Tuning a minibinder against the recombinase XerC

XerC is a bacterial tyrosine recombinase that helps separate chromosome dimers. The site considered here is a mostly helical patch near the start of the target chain, where leucines and a glycine lie among charged side chains.

Target sequence: MTFEEAVEKFLREDCPTKSLERAGYAFDNVLPFIGDHQIDRVYDDSLAGFKEARQDAGISAGTINKELGFVRRVLILAARKWRHPNGMQYLSAAPLIEMVKGPARKPYPLEWQEQVRLFAQLPVHLERIALFDVNTGLRASELCSLRWSWEIPVPELDTLVFMLPEELTKNGEERIVVLNRIARSVIESQRGKHPEYVFTYKGERIAGVSNHAWRKARNRAGLPQVRVHDLRHTFGHRLRAAGVSFEDRQDLLGHRSGRITTHYSAPDLSRLLHAVDSICEQKRTTVLRLAGGGGKNPGNIPAVSSPARSSALVC

The binder has 64 residues, forming two helices joined by a loop.

Starting sequence: MSEAARRFLAVFLRQVDYLLDYLEHPGGGSPEFREQAEFHARHARNYWRWLSGALAEDAEEARR

Structure prediction before any mutation:
């Protein structure tokens, strides 16, 4: 069995439907280097040419490692699941495939001007999602899977929240989504468009936010480095800049361990609601940049922004 | 048609849909639009090949 034949078998029989498109993209990059190799001749040194070519093309370590992850899955299946017609394994054991080393991708939290430029380039359906994401900090998978059935009214606060089930979240725990004024406005703009999903495209659940239209928009905005996940980083950054406590930021970003609904009182939710509402308004602040551990006026605190409370309906 | 063939057909049609959206876009013709069109055309061809393989396997299975 060649590696290319193994890839075709994987895509046909063992690749989840949600991963199929990405898997095909990944293998298109890998197959030129090892596709004609027998599967028992694919190991870490066999992939050296692939790793080098991707690194020389400027591809991030994270992207290369996702591609290597698909190679690992094929090799594991060939060792553990797949059998020849005679009942023998295709591999005796899956080889160790080392990931490439590289700097972690640096977060790029958006400045307000950058957000305006980027969002002006998005088609309406992605702009709705992006605006919701920058105001809630949800991960892309959580955004795409958001359902109306997870909406919970909180009459004590005259608001609503979403409760994401534990099987959706990365940490395996329920996650509360507290909605600021802008996030609530987005939710209301989506209400009635689909009976099951909050965010849709052409009448169906949206499959992903990081798509062709996203890539075009960021290039046109002069922000080719900005990924969908940076909207979540922007949310976290704005909460910190607004003075929101570390503990409250952990709750709002879905980082805490433990059951959220059994531990939140009305005062707890009110505090979180106030925190997320505080980032709806642009705040003018003077930022002093420190060089070598000292600023021009090291004892000064940046001035607070002018009061722009009239923009409470639009951030 | 097998479930595998249906899945490959669905992804193939999606690549064609992306390609047509790019070609019909008012800003088409820039280098980045050309690059994206080439990307989706290549992947449409890949999924056509994989679809054809799955259909051939389905036909062989039916003859057994």
């Amino acid at each position: 069995m060649t590696f290319e034949e193994a890839v075709e078998k994987f895509l046909r029989e063992d690749c989840p439907t949600k991963s199929l498109e990405r898997a095909g993209y990944a293998f298109d990059n890998v197959l030129p280097f090892i596709g004609d190799h027998q599967i028992d001749r694919v190991y870490d040194d066999s992939l050296a040419g692939f790793k080098e070519a991707r690194q020389d093309a400027g591809i991030s370590a994270g992207t290369i490692n996702k591609e290597l992850g698909f190679v690992r899955r094929v090799l594991i299946l060939a060792a553990r699941k797949w059998r020849h017609p005679n009942g023998m394994q295709y591999l005796s054991a899956a080889p160790l495939i080392e990931m490439v080393k590289g700097p972690a991708r640096k977060p790029y939290p958006l400045e307000w001007q950058e957000q305006v430029r980027l969002f002006a380039q998005l088609p309406v359906h992605l702009e709705r999602i992006a605006l919701f994401d920058v105001n809630t900090g949800l991960r892309a998978s959580e955004l795409c899977s958001l359902r109306w059935s997870w909406e919970i009214p909180v009459p004590e606060l005259d608001t609503l929240v979403f409760m994401l089930p534990e099987e959706l979240t990365k940490n395996g725990e329920e996650r509360i989504v507290v909605l600021n004024r802008i996030a609530r406005s987005v939710i209301e703009s989506q209400r009635g468009k689909h009976p099951e999903y909050v965010f849709t495209y052409k009448g169906e659940r949206i499959a992903g936010v990081s798509n062709h239209a996203w890539r075009k928009a960021r290039n046109r905005a002069g922000l080719p480095q900005v990924r969908v996940h940076d909207l979540r980083h922007t949310f976290g950054h704005r909460l910190r800049a607004a003075g929101v406590s570390f503990e409250d930021r952990q709750d709002l970003l879905g980082h805490r361990s433990g059951r959220i609904t059994t531990h939140y009182s009305a005062p707890d939710l009110s505090r979180l609601l106030h925190a997320v509402d505080s980032i709806c308004e642009q705040k003018r602040t003077t930022v002093l940049r420190l060089a070598g551990g000292g600023g021009k006026n090291p004892g000064n605190i940046p001035a607070v922004s002018s009061p722009a409370r009239s923009s409470a309906l639009v951030c | 048609m097998s479930e595998a063939a249906r899945r490959f057909l669905a992804v193939f049609l999606r690549q064609v849909d992306y390609l047509l959206d790019y070609l019909e876009h008012p800003g088409g013709g820039s280098p980045e639009f050309r690059e994206q069109a080439e990307f989706h055309a290549r992947h449409a061809r890949n999924y056509w090949r994989w679809l054809s393989g799955a259909l051939a396997e389905d036909a062989e299975e039916a003859r057994r």

Every structure and every effect on binding described here comes from computation rather than experiment.

On the binder's first helix, Arg7 hydrogen bonds to target Thr17 and the Cys15 backbone, Phe8 rests against target Leu11, Arg12 and Leu20, and Gln15 hydrogen bonds to target Glu21 and Tyr25. On the second, Arg42 forms a salt bridge with target Asp28, while Tyr47 and Trp50 cover target Gly24. Substitutions always refer to the binder, and each design is built from and compared with the best so far, called the parent.

For Phe33Tyr+Arg42Pro, the prediction is greatly weakened binding. Both positions lie in the second helix. Tyr33 loses the contact phenylalanine makes with target Arg220, Pro42 only grazes target Asp28, and the binder shifts. Proline removes a salt bridge and probably also strains the helix, so it is the likelier cause.

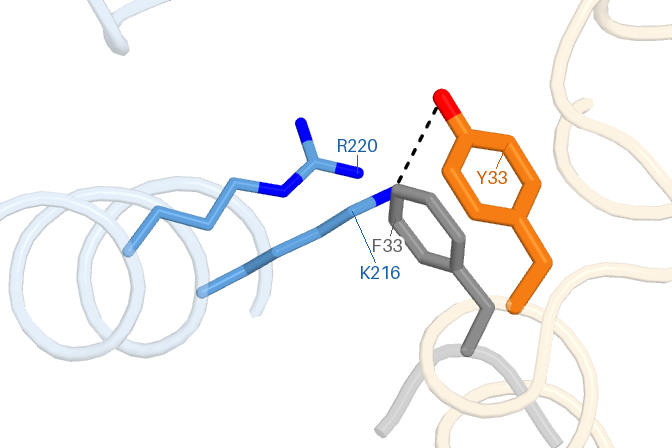
Phe33Tyr beside target Lys216 and Arg220, with the old side chain in gray, the new one in orange and target residues in blue. Only one of the repeated predictions is pictured each time, with dashes for its possible hydrogen bonds; the text goes by what most predictions agree on, which may be fewer bonds.

The Phe33Glu+Arg42Glu design, set against the parent, is predicted to be a far weaker binder. It has no reliable placement on the target, so its contacts cannot be read. One plausible problem is that Glu42 puts negative charge where arginine pairs with the acidic target Asp28.

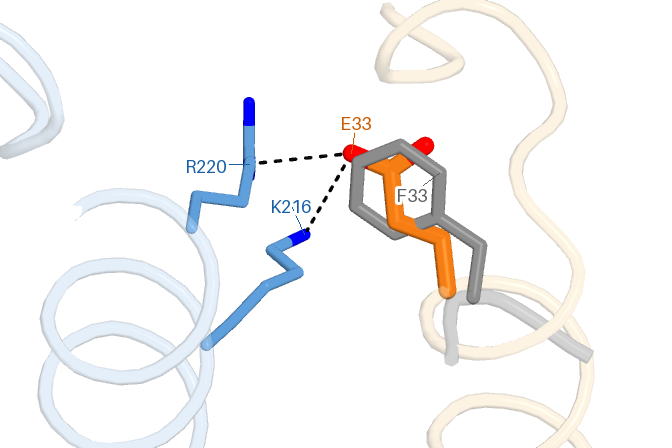
Phe33Glu with target Lys216 and Arg220.

Gln36Lys+Arg42Leu reads as a loss for predicted binding. Lys36, in the second helix, just brushes target Pro224, and Leu42 gives up the salt bridge to target Asp28, although binder His43 gains a hydrogen bond there. Since leucine suits helices, this result points more toward the missing charge than toward backbone strain.

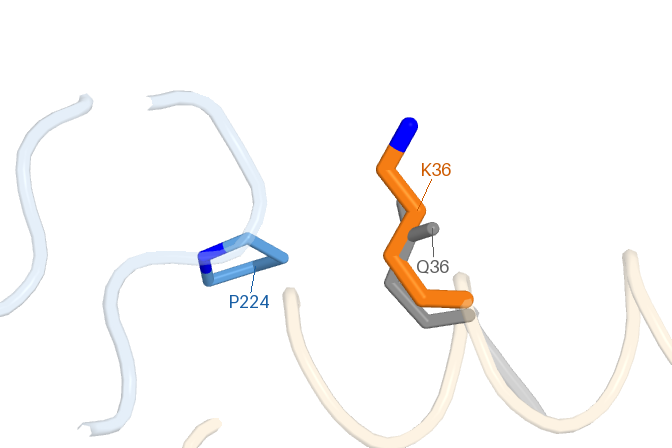
Gln36Lys near target Pro224, with the old binder laid onto the new pose.

Were the binder to take on Ala4Val+Tyr47Pro, the expected result would be a large loss of binding. Val4 sits against target Arg12 as alanine does. Pro47, however, loses tyrosine's hydrogen bonds to the backbone of target Leu20 and Gly24, and the binder moves, breaking its Arg42 salt bridge. Removing a central ring and disturbing the helix probably both matter.

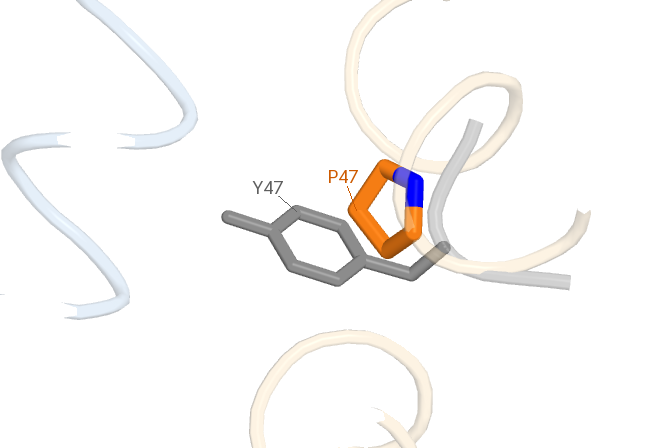
Tyr47Pro, with the old binder laid onto the new pose and no target residue close enough to draw.

Asp17Tyr+Tyr47Trp yields a binder predicted to grip the target more firmly, and it replaces the starting sequence as parent. Trp47 trades the backbone hydrogen bonds for packing against target Leu11 and Leu20 while still covering Gly24. A broad indole plausibly suits this spot, since glycine leaves room beside the leucines. Tyr17, in the first helix, only skims target His212. The binder also shifts, gaining contacts with target His212, Lys216 and Asn219 and losing the Arg42 salt bridge, so neither substitution can take sole credit.

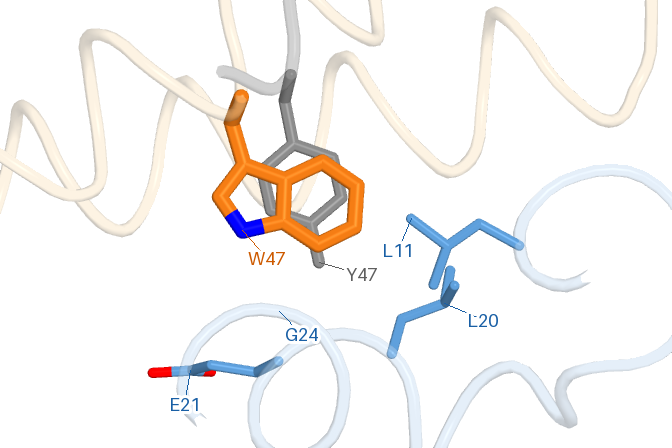
Tyr47Trp among target Leu11, Leu20, Glu21 and Gly24.

With Phe8Tyr+Gln15Met in place, the target is predicted to be engaged far worse than by the parent, and no dependable pose emerges. The old contacts suggest two reasons. Tyr8 adds a polar hydroxyl near target Leu11 and Leu20, and Met15 cannot reproduce glutamine's hydrogen bonds to target Glu21 and Tyr25.

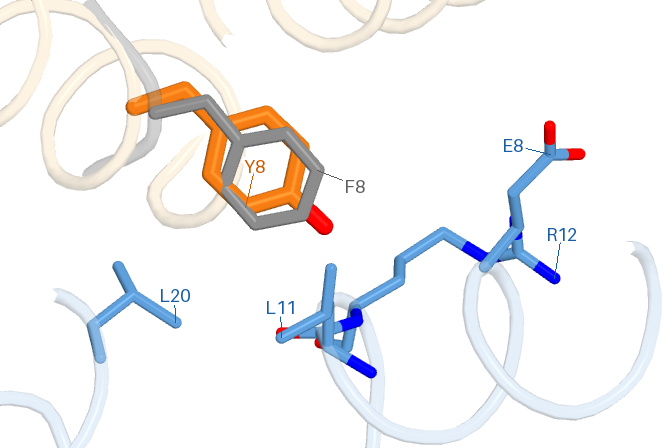
Phe8Tyr with target Glu8, Leu11, Arg12 and Leu20.

For Ala54Val+Glu57Tyr, the prediction is improved binding, and this design becomes the parent. Neither old residue, late in the second helix, holds a steady contact, whereas both new ones lie against target Arg12. Arginine's hydrocarbon stem and flat charged tip offer good surfaces for a valine and an aromatic ring, which may explain the gain. As the pose adjusts, binder Arg42 regains its salt bridge to target Asp28, while binder Tyr22, His43 and Asn46 lose some interactions.

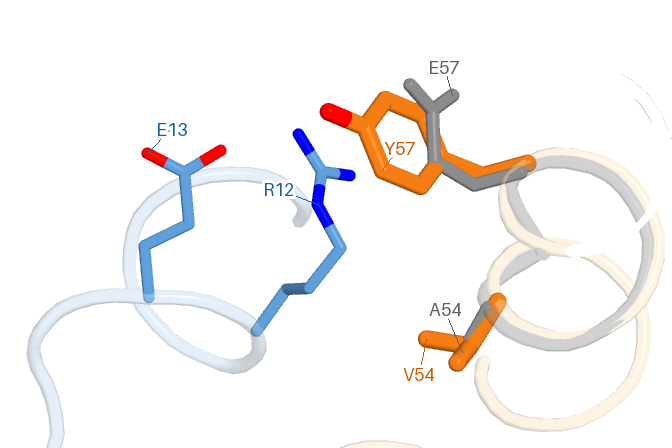
Ala54Val+Glu57Tyr beside target Arg12 and Glu13, with the old binder laid onto the new pose.

The Tyr18Arg+Tyr22Phe design is computed to be a weaker binder than its parent. In the first helix, Arg18 turns a glancing contact with target Glu21 into a salt bridge, and position 22 remains unengaged. But the binder shifts: Gln15 stops packing against target Tyr25, and Trp47 leaves target Leu11. Those losses may outweigh the new charge pair.

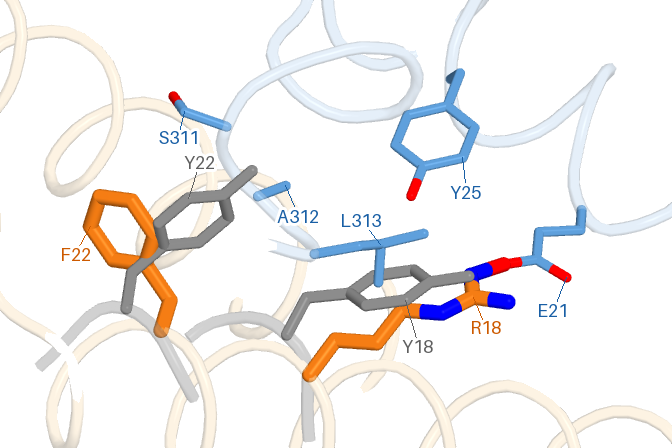
Tyr18Arg+Tyr22Phe with target Glu21, Tyr25 and Ser311 to Leu313, the old binder laid onto the new pose.

Arg7Phe+Tyr22Gln amounts to a large loss for predicted binding, leaving no trustworthy pose. Tyr22 has no lasting contact in the parent, so suspicion falls on position 7. A phenylalanine side chain could still cover target Leu20, but cannot hydrogen bond to target Cys15 or Thr17.

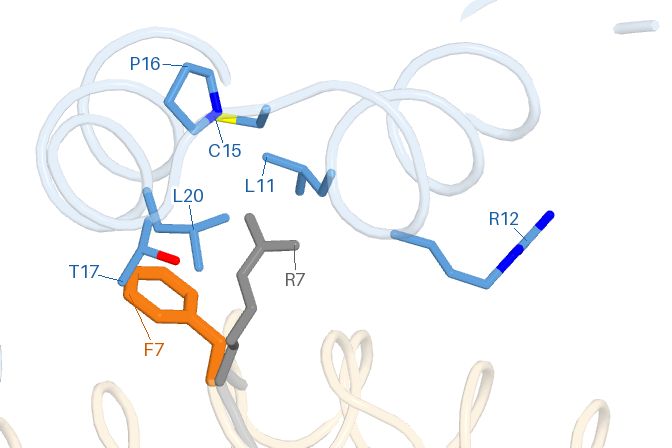
Arg7Phe near target Cys15, Pro16, Thr17 and Leu20, with the variant laid onto the parent's pose.

Were the parent to take on Arg14Glu+Tyr18Leu, binding would be expected to fall sharply. Arg14, in the first helix, forms a salt bridge with target Glu21. Glu14 instead meets target His212, perhaps pushed away by the like charge, and Leu18 only grazes target Lys216 and Asn219. The altered pose also costs the binder its Arg42 salt bridge and Trp47's contact with target Leu11.

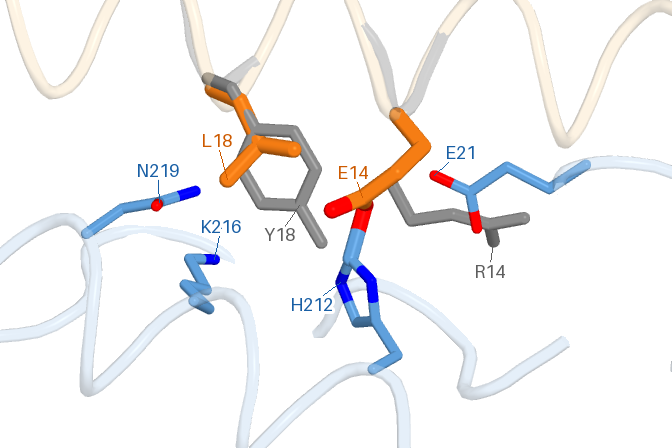
Arg14Glu+Tyr18Leu with target Glu21, His212, Lys216 and Asn219, the old binder laid onto the new pose.

Tyr18Phe+Tyr57Gln yields a binder modelled to grip less firmly. Phe18 loses tyrosine's faint contact with target Glu21, and Gln57 hardly reaches target Arg12. Losing the ring against that arginine seems the larger change, though position 18 may contribute.

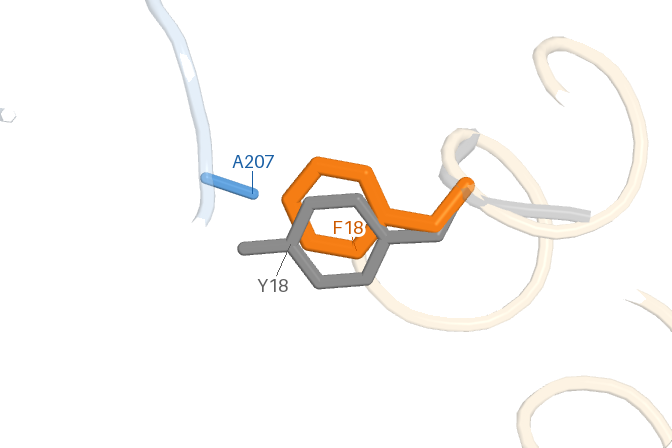
Tyr18Phe near target Ala207, with the old binder laid onto the new pose.

With Phe33Leu+Tyr57Phe in place, the target is predicted to be engaged about as well as by the parent, which is kept. Phe57 lies against target Arg12 as tyrosine does, suggesting that the ring matters more than its hydroxyl. Phe33 has no stable contact in this parent, and Leu33 merely brushes target Asn219 and Arg220.

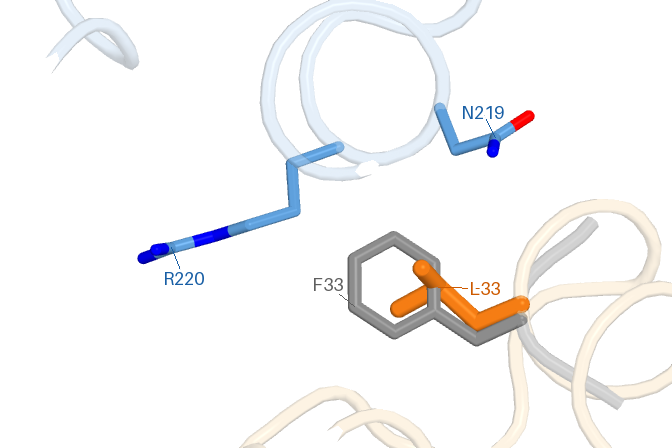
Phe33Leu beside target Asn219 and Arg220, with the old binder laid onto the new pose.

For Arg7Tyr+Phe33Tyr, the prediction is much weaker binding, with no reliable pose. Phe33 offers little contact to lose, so Arg7 is again the probable source. Tyrosine has a hydroxyl, but lacks the flexible reach and multiple donors that let arginine bond to target Cys15 and Thr17.

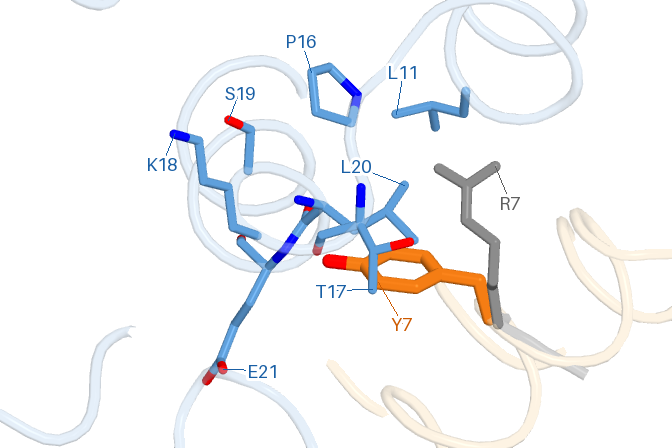
Arg7Tyr near target Leu11 and Pro16 to Glu21, with the variant laid onto the parent's pose.

The Tyr17Lys+Gly27Tyr design is predicted to be a weaker binder than the parent. Position 17 has no steady contact before or after, while Tyr27, in the loop, gains packing against target Lys202 as the pose shifts. These contacts do not explain the loss; the loop may need glycine's flexibility.

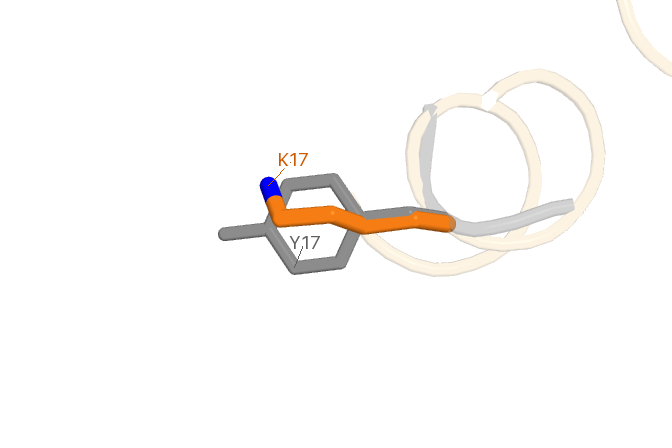
Tyr17Lys, with the old binder laid onto the new pose and no target residue close enough to draw.

The best design overall carries Asp17Tyr+Tyr47Trp+Ala54Val+Glu57Tyr. It is predicted to bind better than the starting sequence, and its interface is modelled with confidence.

Final sequence: MSEAARRFLAVFLRQVYYLLDYLEHPGGGSPEFREQAEFHARHARNWWRWLSGVLAYDAEEARR

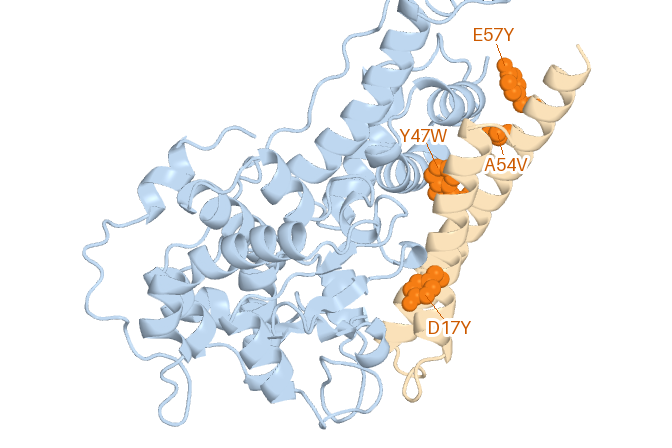
The final complex, with the target in pale blue, the binder in pale orange and the substituted side chains as orange spheres.

Against this target, the predictions favor an aromatic center: binder Phe8, Trp47 and Trp50 over target Leu11, Leu20 and Gly24. They favor extending it onto target Arg12, with valine at binder position 54 and tyrosine or phenylalanine at 57. Around it they favor matched polar partners: Arg7 for target Cys15 and Thr17, Arg14 for target Glu21, Gln15 for target Glu21 and Tyr25, and Arg42 for target Asp28, although one improved design lacks that last salt bridge.

The predictions argue against proline in the second helix, aromatic replacements for Arg7, acidic residues facing target Glu21 or Asp28, and new peripheral contacts that come at the expense of central packing. Because the substitutions come in pairs, each preference for a single position remains an inference.